Mutating a minibinder against a bacterial DUF433 protein

Our target is a bacterial DUF433 domain-containing protein.

Target sequence: MERTKVKQRHPLIVKRRDICGGRPTIAGTRIKVSQIVLEYEHLGWTPDEIVRAHPHLTLSQIHAALAYYYDHPEEINEEMRESEELVESLKGEYAKRPTAEAV

Starting minibinder, 73 residues: GLSKKTADKLFKIMLNFEKEVEKEASKKPISSSEELSLFLEYLDKIKKVGGEEGIDIAEDYMKNTLKKVAKKQ

Folding the sequences together gives this model.
């Protein structure tokens, strides 16, 4: 006897505290919605190319991630901005690391 | 958290990816097929080092590198 209510707009997208810091992910995976958006919207990869990068995903799951994004663009855009800032910070920290120089 | 040793290995891989992407982009614009091929090669290297959080960060680093290179072309 199941009492599952079909009220979720995005049943394939979950937020779990122990997965990617609670960011939206495809259920059953560690793949963030923001990763799919970056690949599709910004890298211009086709859904088939995205499946090649994530061989355990279906086209249905990829489109579910995009649907979540189009309903929650501010949330996902902020997440991508935070990722860009982290990457730039890491590049800055690595550039400051001492290197051995020949004497 | 990631150990310092694992973080250092991942940073080396990410830097090598960046250098190779920049080298290929200096020759001609990189197609999505070439981007994907390079990404998959280095993803394999990252996964062999391990650490789920480190892999997530390294993937983000590599994809942002591709995004920046595409904008410069």
């Amino acid at each position: 006897m199941e009492r599952t209510k079909v009220k979720q707009r995005h049943p394939l997208i979950v937020k779990r505290r122990d997965i990617c810091g609670g960011r939206p992910t495809i259920a059953g995976t560690r793949i963030k919605v923001s990763q799919i958006v970056l690949e599709y919207e910004h890298l211009g990869w086709t859904p088939d190319e995205i499946v090649r990068a994530h061989p355990h995903l279906t086209l249905s799951q990829i489109h579910a991630a995009l649907a979540y994004y189009y309903d929650h663009p501010e949330e996902i855009n902020e997440e991508m901005r935070e990722s860009e800032e982290l990457v730039e910070s890491l590049k800055g920290e690595y550039a400051k690391r001492p290197t051995a120089e020949a004497v | 958290g990631l150990s310092k040793k694992t973080a250092d290995k991942l940073f080396k891989i990410m830097l090598n990816f960046e250098k190779e992407v920049e080298k290929e982009a200096s020759k001609k614009p990189i197609s999505s097929s070439e981007e994907l091929s390079l990404f998959l090669e280095y993803l394999d290297k990252i996964k062999k080092v391990g650490g789920e959080e480190g892999i997530d960060i390294a993937e983000d680093y590599m994809k942002n590198t591709l995004k920046k290179v595409a904008k410069k072309q």

Every structure and outcome here is a computational prediction, and none comes from an assay.

We begin with Phe11→Arg, in the binder's first helix, where the phenylalanine rests against the target's Tyr94. The mutation is predicted to be strongly deleterious. The mutant has no reliable binding pose, so we cannot read its contacts, but a flexible, charged chain is probably a poor substitute for a ring beside a tyrosine.

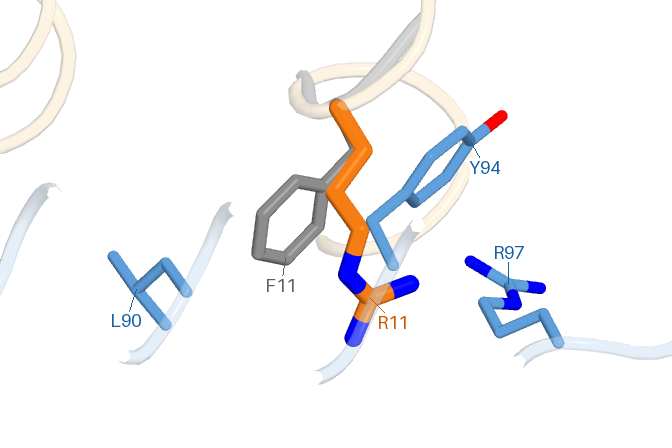
Phe11→Arg, overlaid on the earlier pose near target Leu90, Tyr94 and Arg97, with the old side chain gray, the new one orange and target residues blue. Throughout, dashed lines are the polar contacts of just the one model drawn; the text follows the consensus of the predictions, so the two can differ.

In the second helix, Glu35→Pro replaces a hydrogen-bond partner of the target's Trp45. This is computed to be highly unfavorable, and the binder's placement becomes uncertain. Proline cannot make that side-chain bond, and it may also distort the helix.

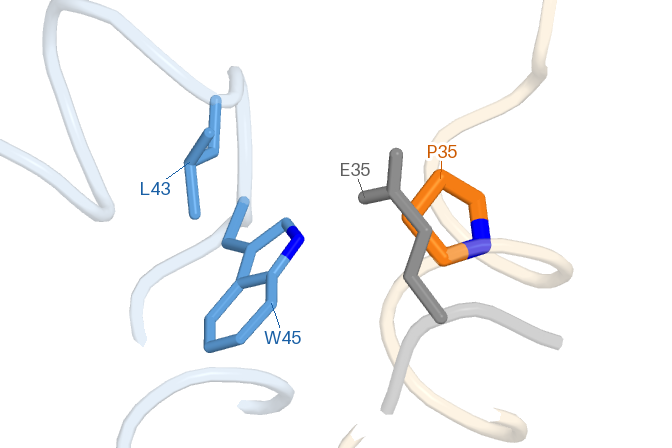
Glu35→Pro, with target Leu43 and Trp45.

Tyr61→Glu takes us to the third helix, where the tyrosine lies against the target's Val87 and Lys91. The prediction is strongly deleterious, with no dependable complex. An acid might seem a natural partner for lysine, but the ring's likely job is to cover nonpolar surface, including the lysine's hydrocarbon stem.

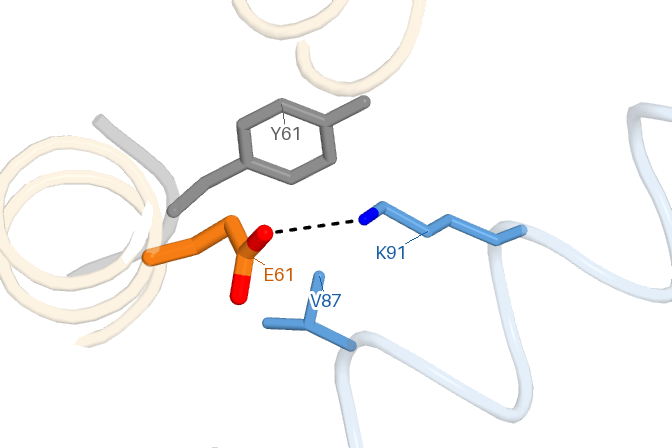
Tyr61→Glu, with target Val87 and Lys91.

One turn along, Thr65→Asp changes a residue that only grazes the target's Lys91. It is computed to be very unfavorable, and no clear pose emerges. So faint a contact does not explain the loss, though aspartate may suit the helix poorly.

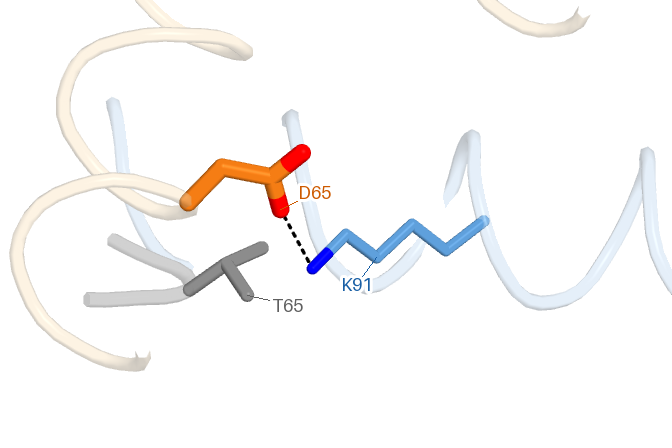
Thr65→Asp, with target Lys91.

Lys4→Gln removes a first-helix positive charge close to the target's Arg97, itself positive. This mutation is predicted to be neutral. The glutamine just brushes Arg97, and elsewhere the binder's Lys67 loses its salt bridge to target Glu84. Perhaps the repulsion costs little, or the two effects cancel.

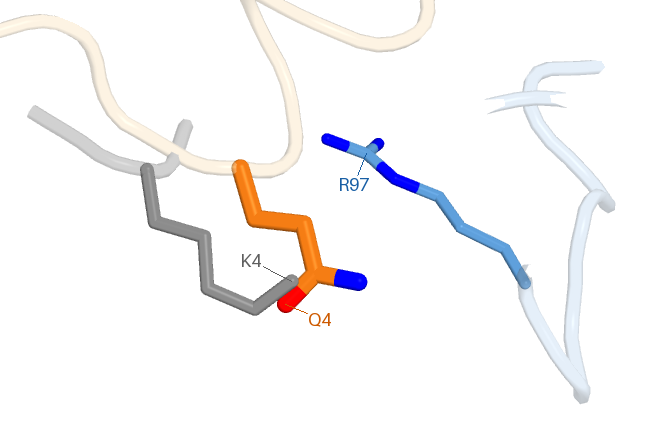
Lys4→Gln, with target Arg97.

Now take Leu40→Asn, at a second-helix leucine in light contact with the target's Arg52 and Ala53. The computed effect is highly unfavorable, and the mutant cannot be placed with confidence. Those contacts say little about why; leucine's shape and nonpolar character may help seat its helix.

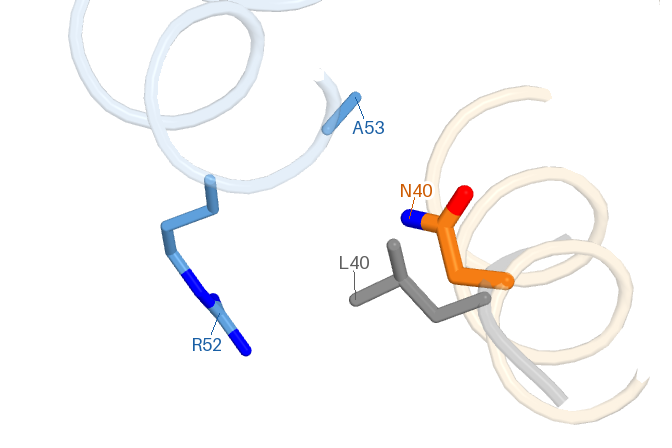
Leu40→Asn, overlaid on the earlier pose, with target Arg52 and Ala53.

With Tyr61→Lys we return to the ring covering the target's Val87 and Lys91. The mutation is predicted to be strongly deleterious, leaving no trustworthy pose. Both charges fare badly here, which points to loss of the ring's packing as the common cause.

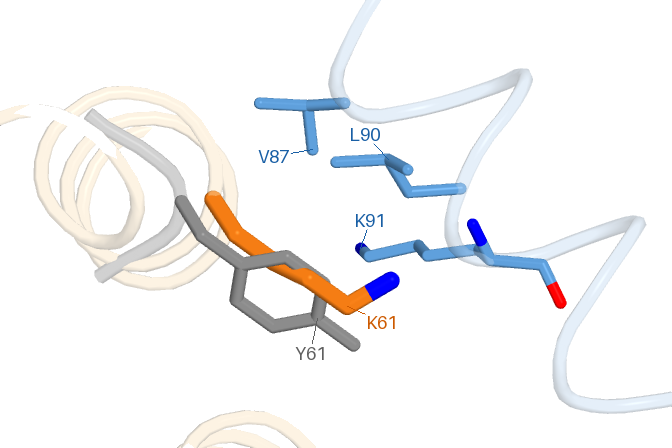
Tyr61→Lys, overlaid on the earlier pose, with target Val87, Leu90 and Lys91.

Glu35→Arg revisits the hydrogen bond to the target's Trp45. It is computed to be very unfavorable, with the complex unresolved. Arginine suits helices, unlike proline, yet neither side chain can accept a hydrogen bond from tryptophan, so that ability is probably what matters.

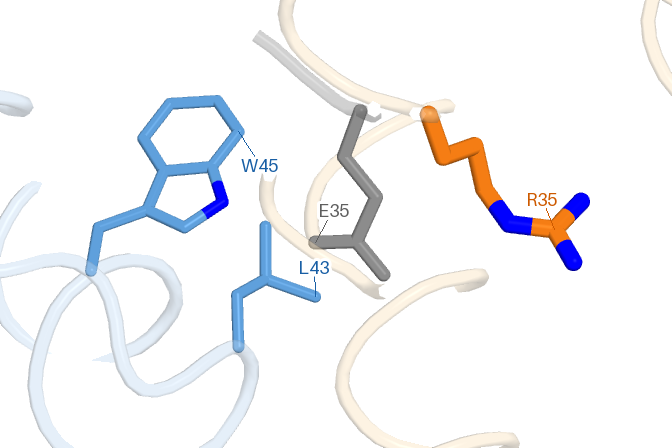
Glu35→Arg, overlaid on the earlier pose, with target Leu43 and Trp45.

Next comes Phe39→Tyr + Ala70→Lys, again made on the starting design. The second-helix phenylalanine leans on the target's Trp45, while the third-helix alanine has no consistent partner. The pair is predicted to be beneficial and becomes the best design so far.

Tyr39 keeps the Trp45 contact, and Lys70 reaches the target's Leu43, presumably with its hydrocarbon stem. The binder's Asn64 also gains contact with target Glu84, while its Leu36 leaves target Ala53. Added nonpolar contact may be the benefit, but we cannot credit either mutation alone.

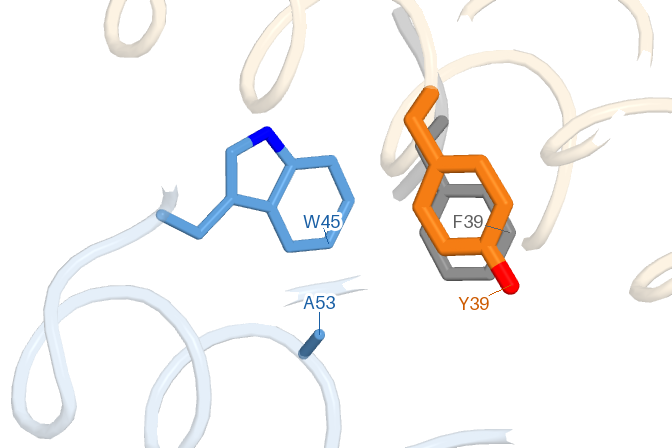
Phe39→Tyr, with target Trp45 and Ala53.

On that background, Asn64→Phe replaces the small, polar third-helix residue touching the target's Glu84. It is computed to be favorable, so we carry it forward in the best design so far.

The ring spans the target's Leu38, Ser83 and Glu84, and the binder's Ile57 now meets target Leu90. Binder Glu59 loses its hydrogen bond to target Gln35, and binder Lys4 is no longer close to target Arg97. The likely gain is that phenylalanine fills space that asparagine left open.

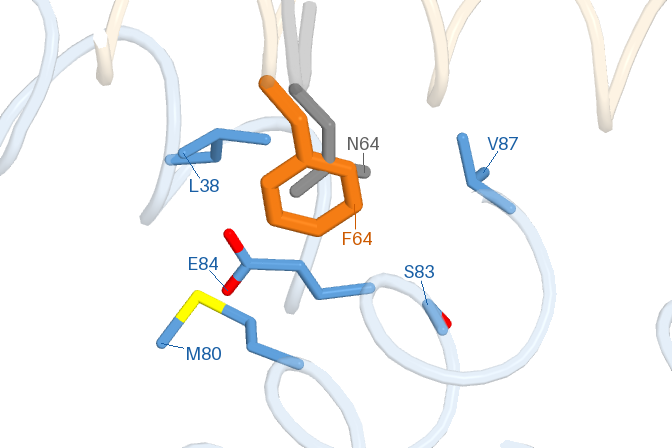
Asn64→Phe, with target Leu38, Met80, Ser83, Glu84 and Val87.

Glu52→Trp alters a third-helix glutamate that lies along the target's Arg30 and forms a salt bridge with it. The predicted effect is neutral, and we keep the glutamate. Tryptophan retains the contact without the charge pairing, suggesting that this bridge is dispensable.

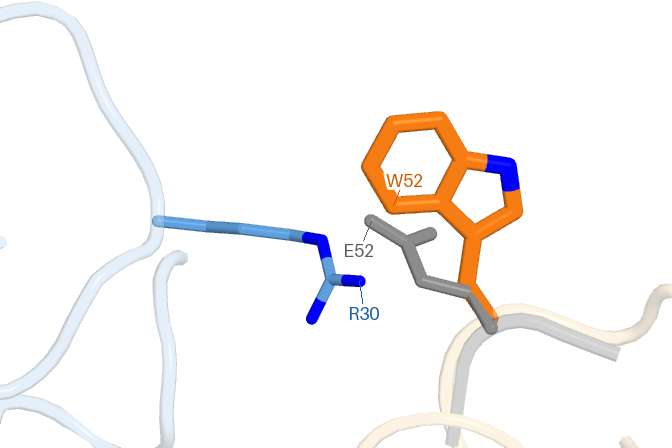
Glu52→Trp, with target Arg30.

Glu18→Leu removes another salt bridge, from the first helix to the target's Lys91. This one is predicted to be deleterious. Leucine finds no lasting target contact, so the charge pair apparently goes without compensation.

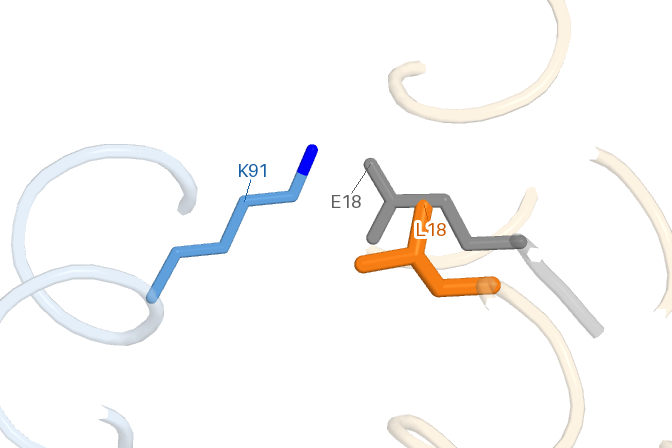
Glu18→Leu, with target Lys91.

Glu18→Leu + Tyr39→Asp changes both that bridge to the target's Lys91 and the ring against its Trp45. The combination is computed to be highly unfavorable, and it yields no credible pose. Since Glu18→Leu alone does less harm, aspartate probably adds damage by putting a short, charged group where an aromatic ring sat.

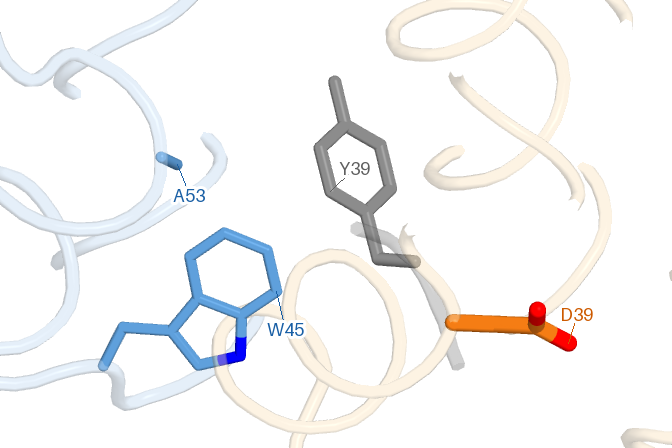
Tyr39→Asp, overlaid on the earlier pose, with target Trp45 and Ala53.

Phe11→Glu + Phe64→Arg exchanges two rings for charges. In the best design so far, Phe11 touches the target's Lys91 and Tyr94, and Phe64 its Leu38, Ser83 and Glu84. The result is predicted to be strongly deleterious.

Glu11 stays against Tyr94 and forms a salt bridge with target Arg97. Arg64 hydrogen-bonds to the backbone of target Met80 and contacts Ser83, Glu84 and Val87, but leaves Leu38. Elsewhere, binder Ile57 loses target Leu90, and binder Asp60 and Lys68 lose their bridges to target Lys32 and Glu88. The new polar bonds seem not to repay these losses, although we cannot divide the blame between the mutations.

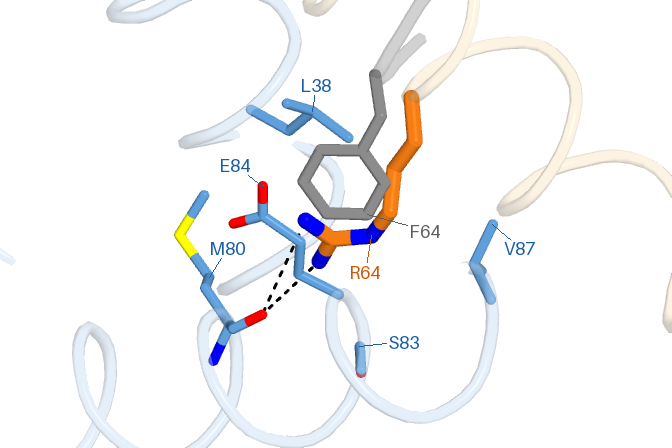
Phe64→Arg, with target Leu38, Met80, Ser83, Glu84 and Val87.

Glu52→Asp shortens the acid paired with the target's Arg30. It is predicted to be neutral and is not adopted. Aspartate has no regular target contact, so, taken with the tryptophan mutant, this position seems to contribute little.

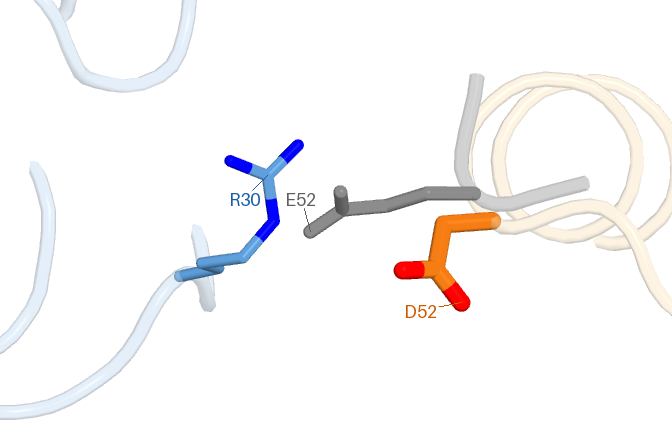
Glu52→Asp, with target Arg30.

Leu40→Tyr enlarges a residue that now sits against the target's Ala53. The mutation is computed to be very unfavorable. Yet tyrosine contacts the target's Arg52 and Ala53 and hydrogen-bonds to both backbones, while binder Asp60 gains a bond to target Ser83.

Meanwhile, binder Ser32 loses its hydrogen bond to target Glu49, and binder Leu36 comes away from Arg52. The ring may be nudging the second helix out of place. With asparagine also poorly tolerated, this site seems to prefer a medium-sized, nonpolar side chain.

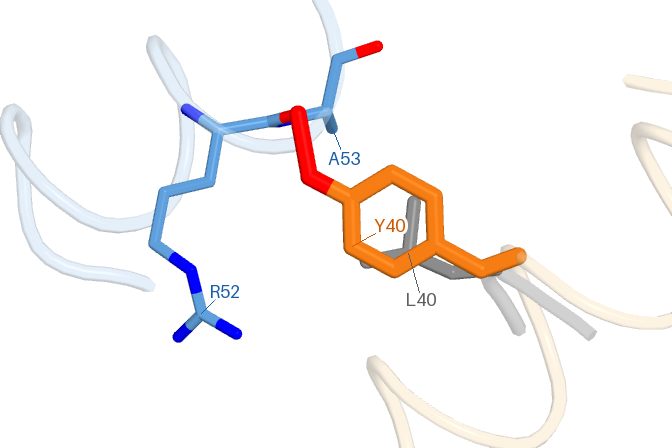
Leu40→Tyr, with target Arg52 and Ala53.

Lys63→Leu changes a third-helix lysine that runs along the target's Leu38, Glu39 and Leu43 and makes a salt bridge with Glu39. It is predicted to be beneficial, and we keep it.

Leucine gives up the bridge and Leu43, nestling among the target's Gln35, Leu38, Glu39 and Trp45. The binder's Glu35 gains packing against Trp45 and its Leu36 regains target Ala53, though its Ile57 loses target Leu90 and its Lys4 again approaches target Arg97. Nonpolar fit here is probably worth more than the charge pair.

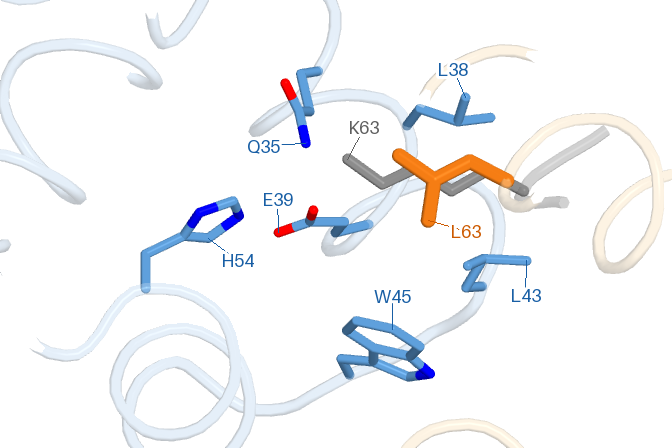
Lys63→Leu, with target Gln35, Leu38, Glu39, Leu43, Trp45 and His54.

That mutant is the best design overall, carrying Phe39→Tyr + Lys63→Leu + Asn64→Phe + Ala70→Lys. It is computed to be far more favorable than the starting design, with a confidently modelled interface.

Final sequence: GLSKKTADKLFKIMLNFEKEVEKEASKKPISSSEELSLYLEYLDKIKKVGGEEGIDIAEDYMLFTLKKVKKKQ

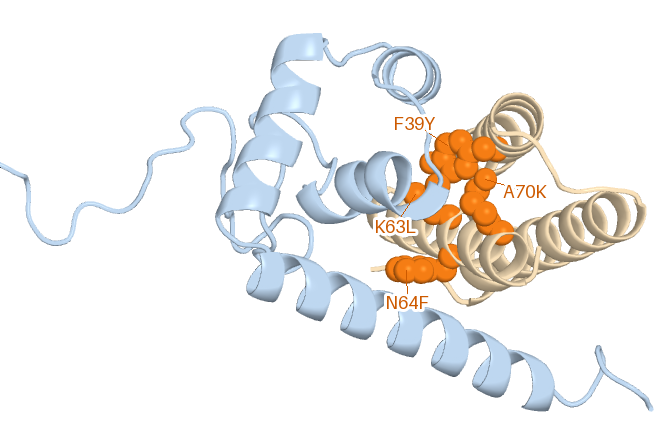
The final complex, target pale blue and binder pale orange, with side chains that differ from the start as orange spheres.

So what does this target want? The predictions favor nonpolar coverage of its helical surface. That means binder rings at 11 and 61, against the target's Tyr94, Val87 and Lys91, and a ring at 39, against its Trp45. They favor leucine at binder position 63 and phenylalanine at 64, both touching target Leu38, and keeping leucine at 40. Lysine at 70, beside target Leu43, is supported only together with Tyr39.

Among the binder's polar residues, the predictions favor keeping Glu35 to accept a hydrogen bond from target Trp45, and Glu18 to pair with target Lys91, while positions 4 and 52 look tolerant. They argue against charges in place of the rings, proline or arginine at 35, asparagine or tyrosine at 40, and aspartate at 65. In these models, a new hydrogen bond or salt bridge does not make up for disturbing the fit around it.